User: Which surface of the DUF4440 domain-containing protein from Zhenhengia yiwuensis does this nanobody cover?
Target: MEVEELILTLEERLLNPEVRCSKQQLEELLDGEFVEFCSSGNIYIYDKDKVIDTQINLEVHNWRILDFKIKWISKECILATYMLVKYSMETKKYSLRSSIWRKQDLKWKMIFHQGTKINE
Starting nanobody: QVQLVESGGGSVQAGGSLRLSCAASGNIDSIDAMGWFRQGPGKEREGVASIELDFGITYYTDSVKGRFTISQDNAKNTIYLQMNSLKPEDTAMYFCAGRASEFGMTLTVEDVDYWGRGTQVTVSS

Model: It covers strands bearing target E36, Y44 and K86, plus neighbouring helices and loops. Binder F103, in CDR3, sits among target L14, R20, F34 and M110, with CDR1 and CDR2 also making contact. Numbering is sequential along each chain, not antibody-style. All structures and outcomes here are computed, with no lab measurement.

User: Binder G56 in CDR2 grazes target N57, while S101 in CDR3 hydrogen-bonds to target E36 and rests on Y44. Where does G56L/S101K stand against the start, our first reference?

Model: Far behind in predicted binding, with no reliable pose. Lysine could complement E36 but may not fit; leucine could also strain the loop.

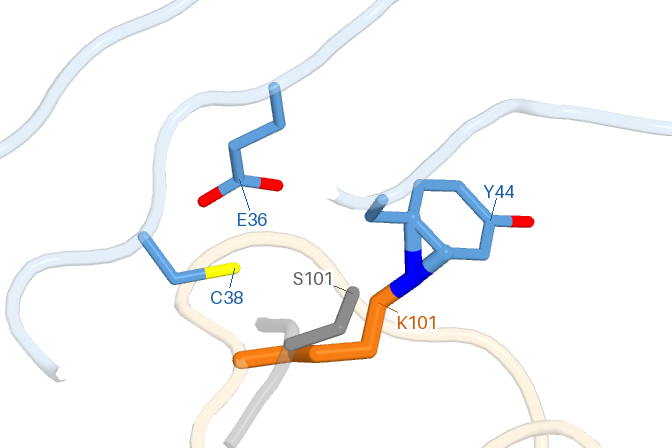
S101K near target E36 and Y44, with the old side chain gray, the new orange and target residues blue. Throughout, dashed lines are the polar contacts of just the one model drawn; the description keeps to bonds found in a majority of the models.

User: Binder S30 in CDR1 brushes target S39 and K117, and T58 in CDR2 brushes target T54 and Q55. Does S30D/T58F tighten or loosen the modelled complex?

Model: It tightens it and becomes the reference. Binder D30 meets target S40, F58 skims target N57, and binder A100 and Y114 reach target N42. Either mutation could be responsible.

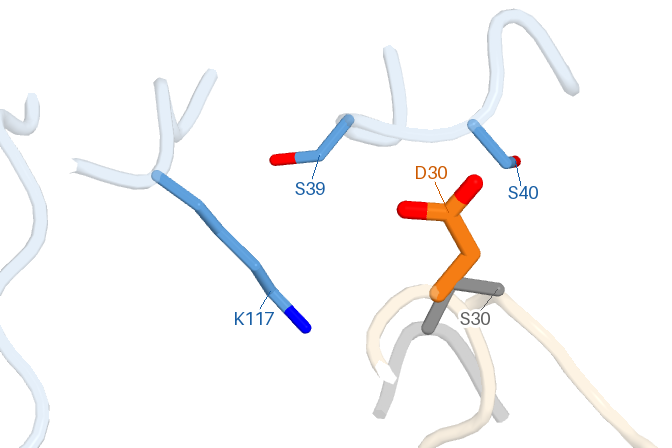
S30D beside target S39, S40 and K117.

User: Binder D54 in CDR2 forms a salt bridge with target K86. Does D54T hold on any differently?

Model: Yes, its predicted hold weakens. Threonine contacts target H61 and W63 but lacks the charge to pair with K86, a possible cause.

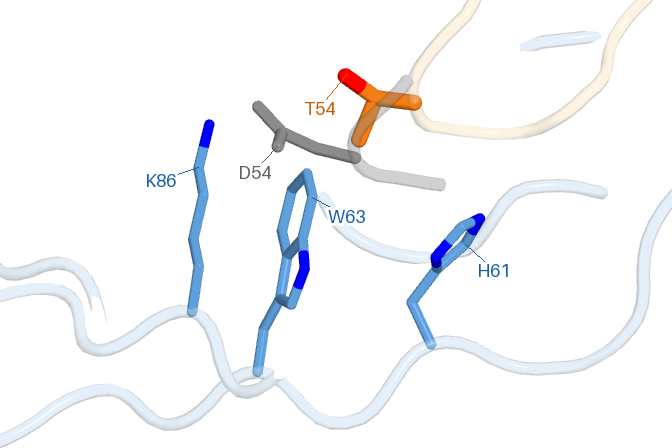
D54T among target H61, W63 and K86.

User: Binder D30 touches target S40, S101 bonds to target E36, and D113 in CDR3 lies against target N42. Is binding lost with D30N/S101H/D113K?

Model: Yes, predicted binding falls sharply, leaving no dependable pose. Crowding at binder position 101 is plausible, though the charge changes may contribute.

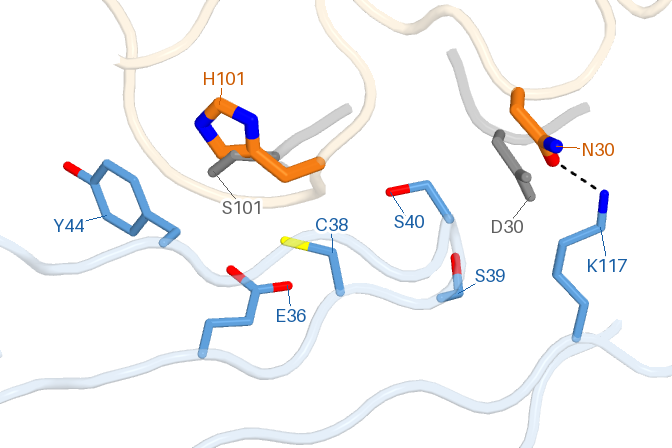
S101H and D30N near target E36, Y44 and S40.

User: Binder E102 in CDR3 pairs with target K86 and R97 but sits near the like-charged E36. Where does E102Q stand?

Model: Level in the predictions, so the reference stays. The pose shifts, and glutamine keeps the backbone bonds to target R20 and E36 while hydrogen-bonding to K86. Reduced repulsion may offset the lost salt bridges, including binder D54's.

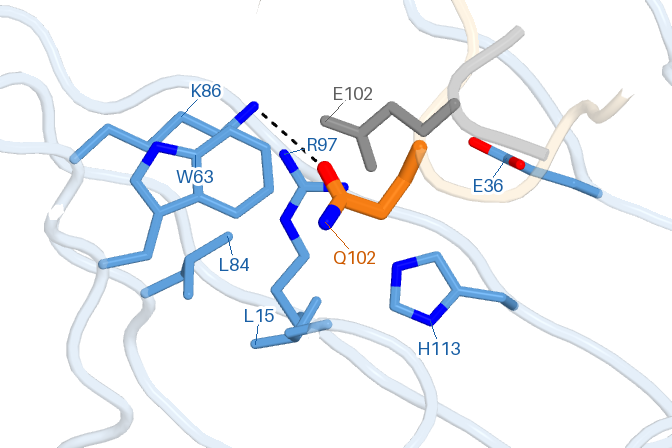
E102Q among target E36, K86 and R97.

User: Binder F55 in CDR2 leans on target W63, S101 bonds to target E36, and D111 in CDR3 grazes target Y44. Does F55M/S101R/D111L tighten or loosen things?

Model: It greatly loosens the modelled complex, and no convincing pose emerges. A large residue at binder position 101 is again suspect, though never tested alone.

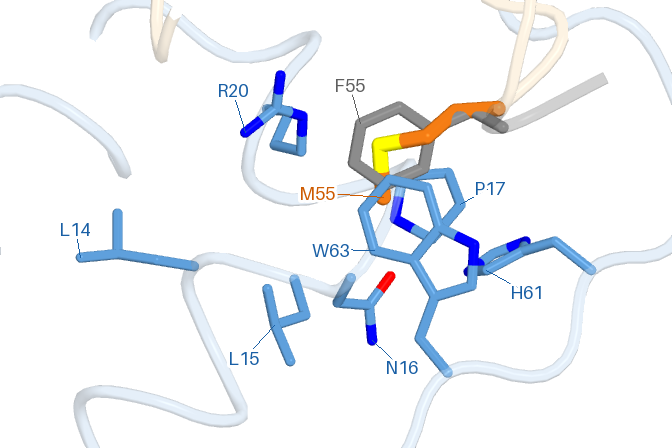
F55M near target P17, H61 and W63.

User: Binder F58 only skims target N57, as D111 does target Y44. Does F58I/D111F change the hold?

Model: Yes, it is predicted to slip. Both new side chains settle against those same partners, so the contacts offer little explanation.

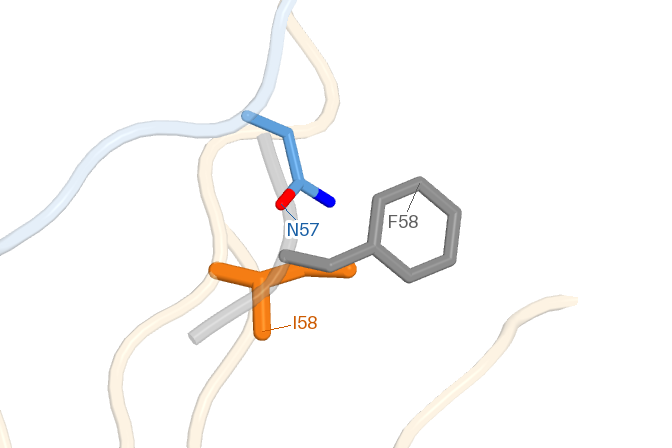
F58I beside target N57.

User: Binder G56 brushes target E59, E102 pairs with target K86 and R97, and F103 fills the pocket around target F34. Is binding lost with G56R/E102P/F103L?

Model: Yes, the predicted loss is large, with no trustworthy pose. Proline cannot donate a backbone hydrogen bond and leucine may underfill the pocket, but no mutation is isolated.

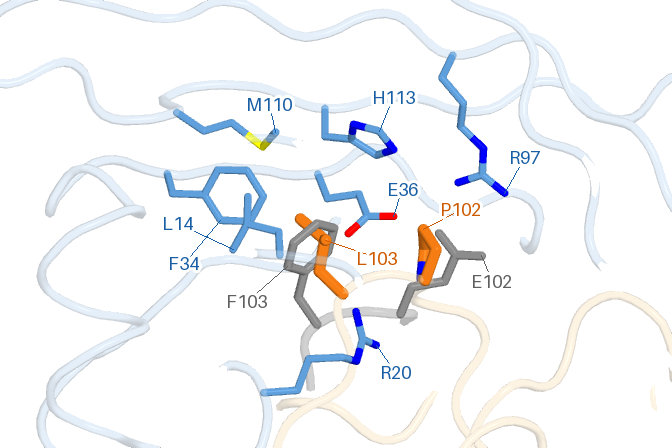
F103L and E102P among target R20, F34, E36 and R97.

User: Binder D113 lies against target N42. Where does D113F stand?

Model: Behind the reference, by prediction. The ring still touches N42, but the pose shifts and binder D54 loses target K86. Its bulk may displace the binder.

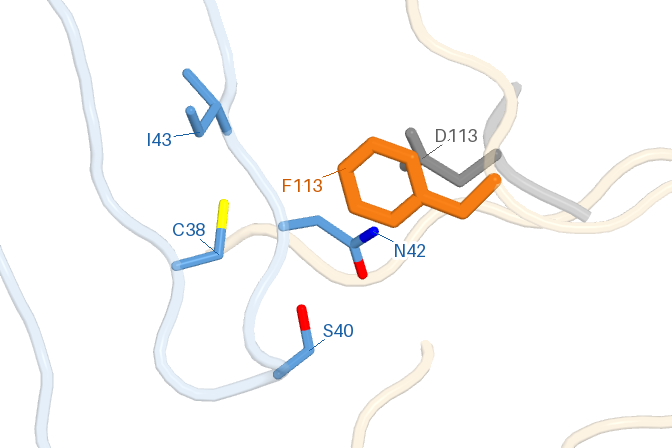
D113F near target S40 and N42.

User: Binder D32 in CDR1 has no consistent target contact. Does D32H tighten or loosen the complex?

Model: It tightens the modelled complex and becomes the reference. Histidine only grazes target K86, but binder D30 now pairs with target K117, and binder I57 reaches target R20 and C21. The benefit may be indirect, through loop positioning.

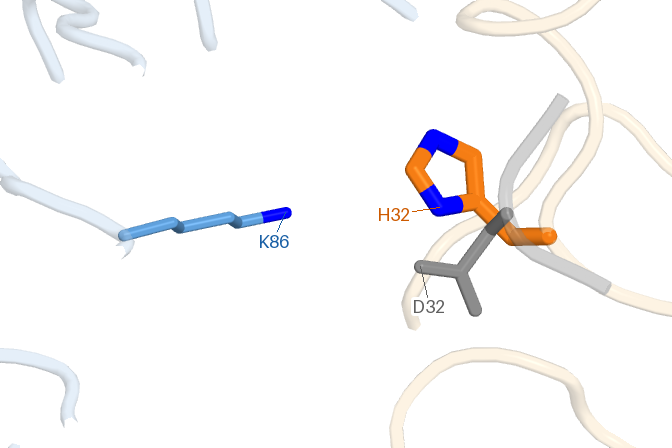
D32H beside target K86.

User: Binder D29 in CDR1 pairs with target K93, and A100 in CDR3 touches target C38 and N42. Does D29Y/A100Y hold on differently?

Model: Yes, less well in the predictions. Both tyrosines find packing, but the K93 salt bridge goes, as does binder E110's with target K50. Packing may not repay those losses.

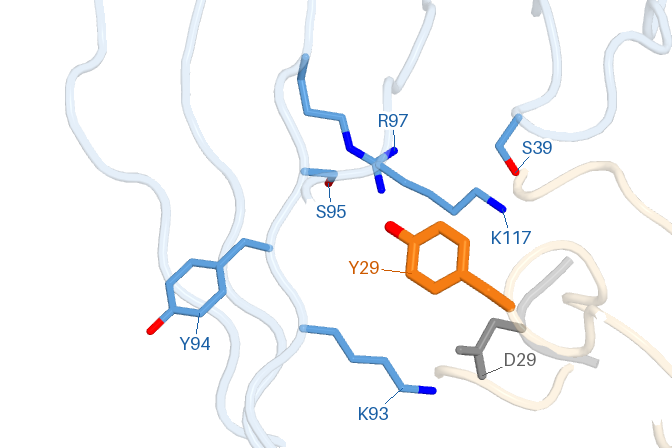
D29Y near target K93 and K117.

User: Binder F55 spans target L15, P17, R20, H61 and W63, while F103 occupies its pocket. Is binding lost with F55L/F103Y?

Model: No, predicted binding is preserved; the reference stays. Leucine retains target R20 and W63, and tyrosine keeps most pocket contacts, suggesting that either aromatic ring fits.

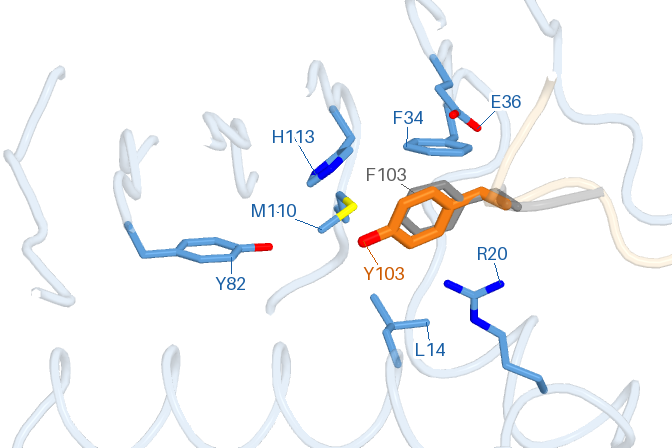
F103Y among target L14, F34 and M110.

User: Binder Y114 in CDR3 hydrogen-bonds to target N42. Where does Y114T stand?

Model: Level in predicted binding, and not carried forward. Threonine makes no lasting contact, so that bond seems dispensable.

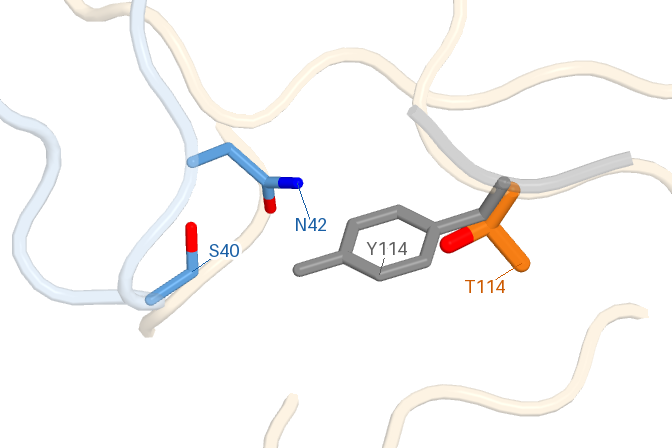
Y114T near target S40 and N42.

User: Binder L53 in CDR2 makes no regular contact. Does L53K tighten or loosen the complex?

Model: Neither; modelled binding is about the same, and the reference stays. Lysine also finds no partner, probably explaining the indifference.

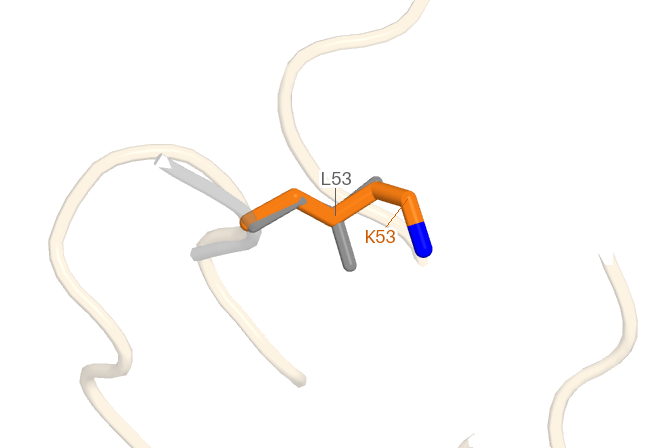
L53K, with no target residue close enough to draw.

User: Binder F58 now lies along target Q55 to N57, S101 bonds to target E36, and M105 in CDR3 touches target R20 and L26. Does F58I/S101A/M105L alter the hold?

Model: Not really, by prediction, so the reference stands. I58 and L105 make backbone bonds with target T54 and I52, respectively. Alanine keeps target Y44 without bonding to E36, suggesting that small size matters more than the hydroxyl.

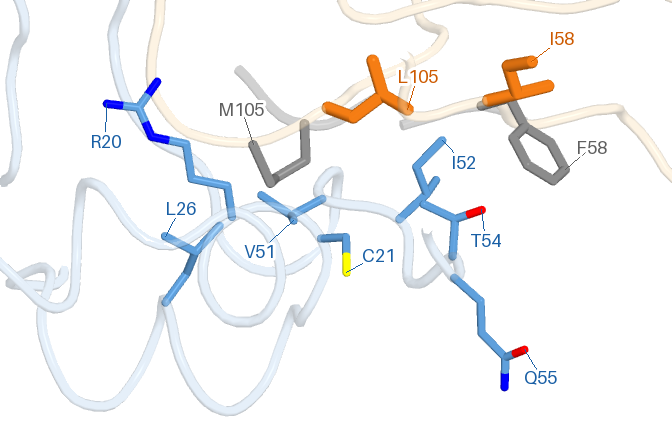
F58I and M105L near target R20, I52 and T54.

User: Binder D29 pairs with target K93, E110 in CDR3 pairs with target K50, and L53 has no partner. Is binding lost with D29T/L53K/E110Y?

Model: Yes, predicted binding declines. Threonine hydrogen-bonds to target K117 and tyrosine rests on K50, but both salt bridges vanish. Since L53K alone is neutral, losing one or both acids is the likelier cause.

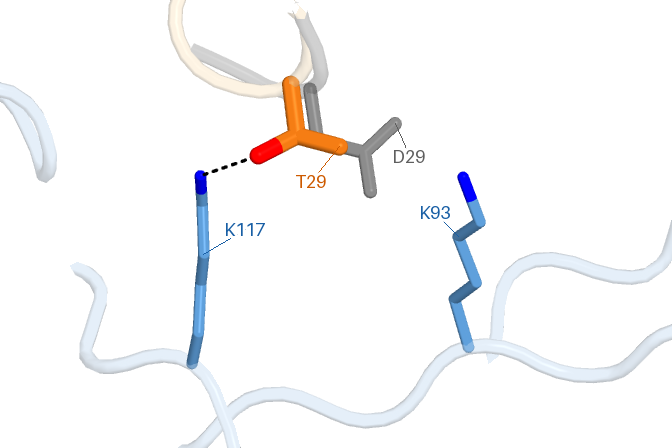
D29T beside target K93 and K117.

User: Binder D30 touches target S40 and pairs with K117. Where does D30F stand?

Model: Level in the predictions, leaving the reference unchanged. The ring covers target S39 and S40, and binder H32 bonds to K117, perhaps compensating for the salt bridge.

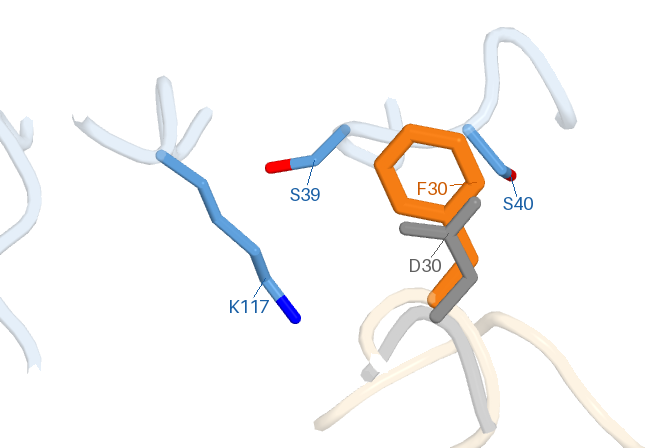
D30F beside target S39, S40 and K117.

User: Binder E52 in CDR2 has no stable contact; in CDR3, M105 touches target R20 and L26, and T106 touches target I52. Does E52N/M105Q/T106I tighten or loosen the complex?

Model: It tightens the modelled complex and becomes the reference. Glutamine rests on target V51 and hydrogen-bonds to the I52 backbone, while binder N52 and I106 make no persistent contact. That bond may help, but so might removing an acid or reshaping the loop.

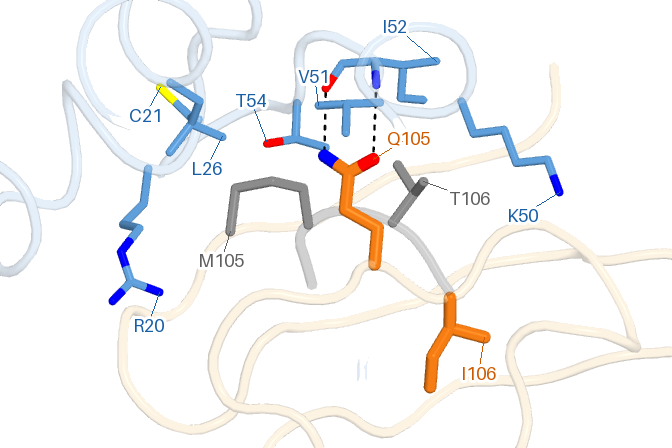
M105Q and T106I near target R20, V51 and I52.

User: Which design is best overall?

Model: This one, carrying S30D/D32H/E52N/T58F/M105Q/T106I, with a confidently modelled interface and far better predicted binding than the start: QVQLVESGGGSVQAGGSLRLSCAASGNIDDIHAMGWFRQGPGKEREGVASINLDFGIFYYTDSVKGRFTISQDNAKNTIYLQMNSLKPEDTAMYFCAGRASEFGQILTVEDVDYWGRGTQVTVSS

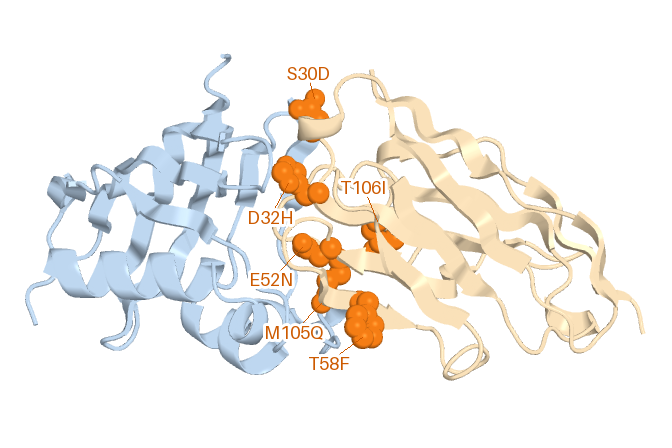
The final complex, with the target pale blue, the binder pale orange and changed side chains as orange spheres.

User: What does this target want from a binder?

Model: The predictions favor an aromatic ring at binder position 103, in the pocket around target F34, and glutamate or glutamine at 102, keeping backbone bonds to target R20 and E36. Position 101 seems to need a small residue, and 55 a hydrophobic one against target W63.

They also favor binder D54 facing target K86 and, less certainly, D29 facing target K93. Histidine at binder position 32 helps, while F58 and Q105, along the target loop from V51 to N57, earn only shared credit. Positions 30, 53 and 114 tolerate the replacements tried.

The predictions argue against phenylalanine at binder position 113 and, from combined mutations only, against large residues at 101, replacing G56, or disrupting 102 and 103 together.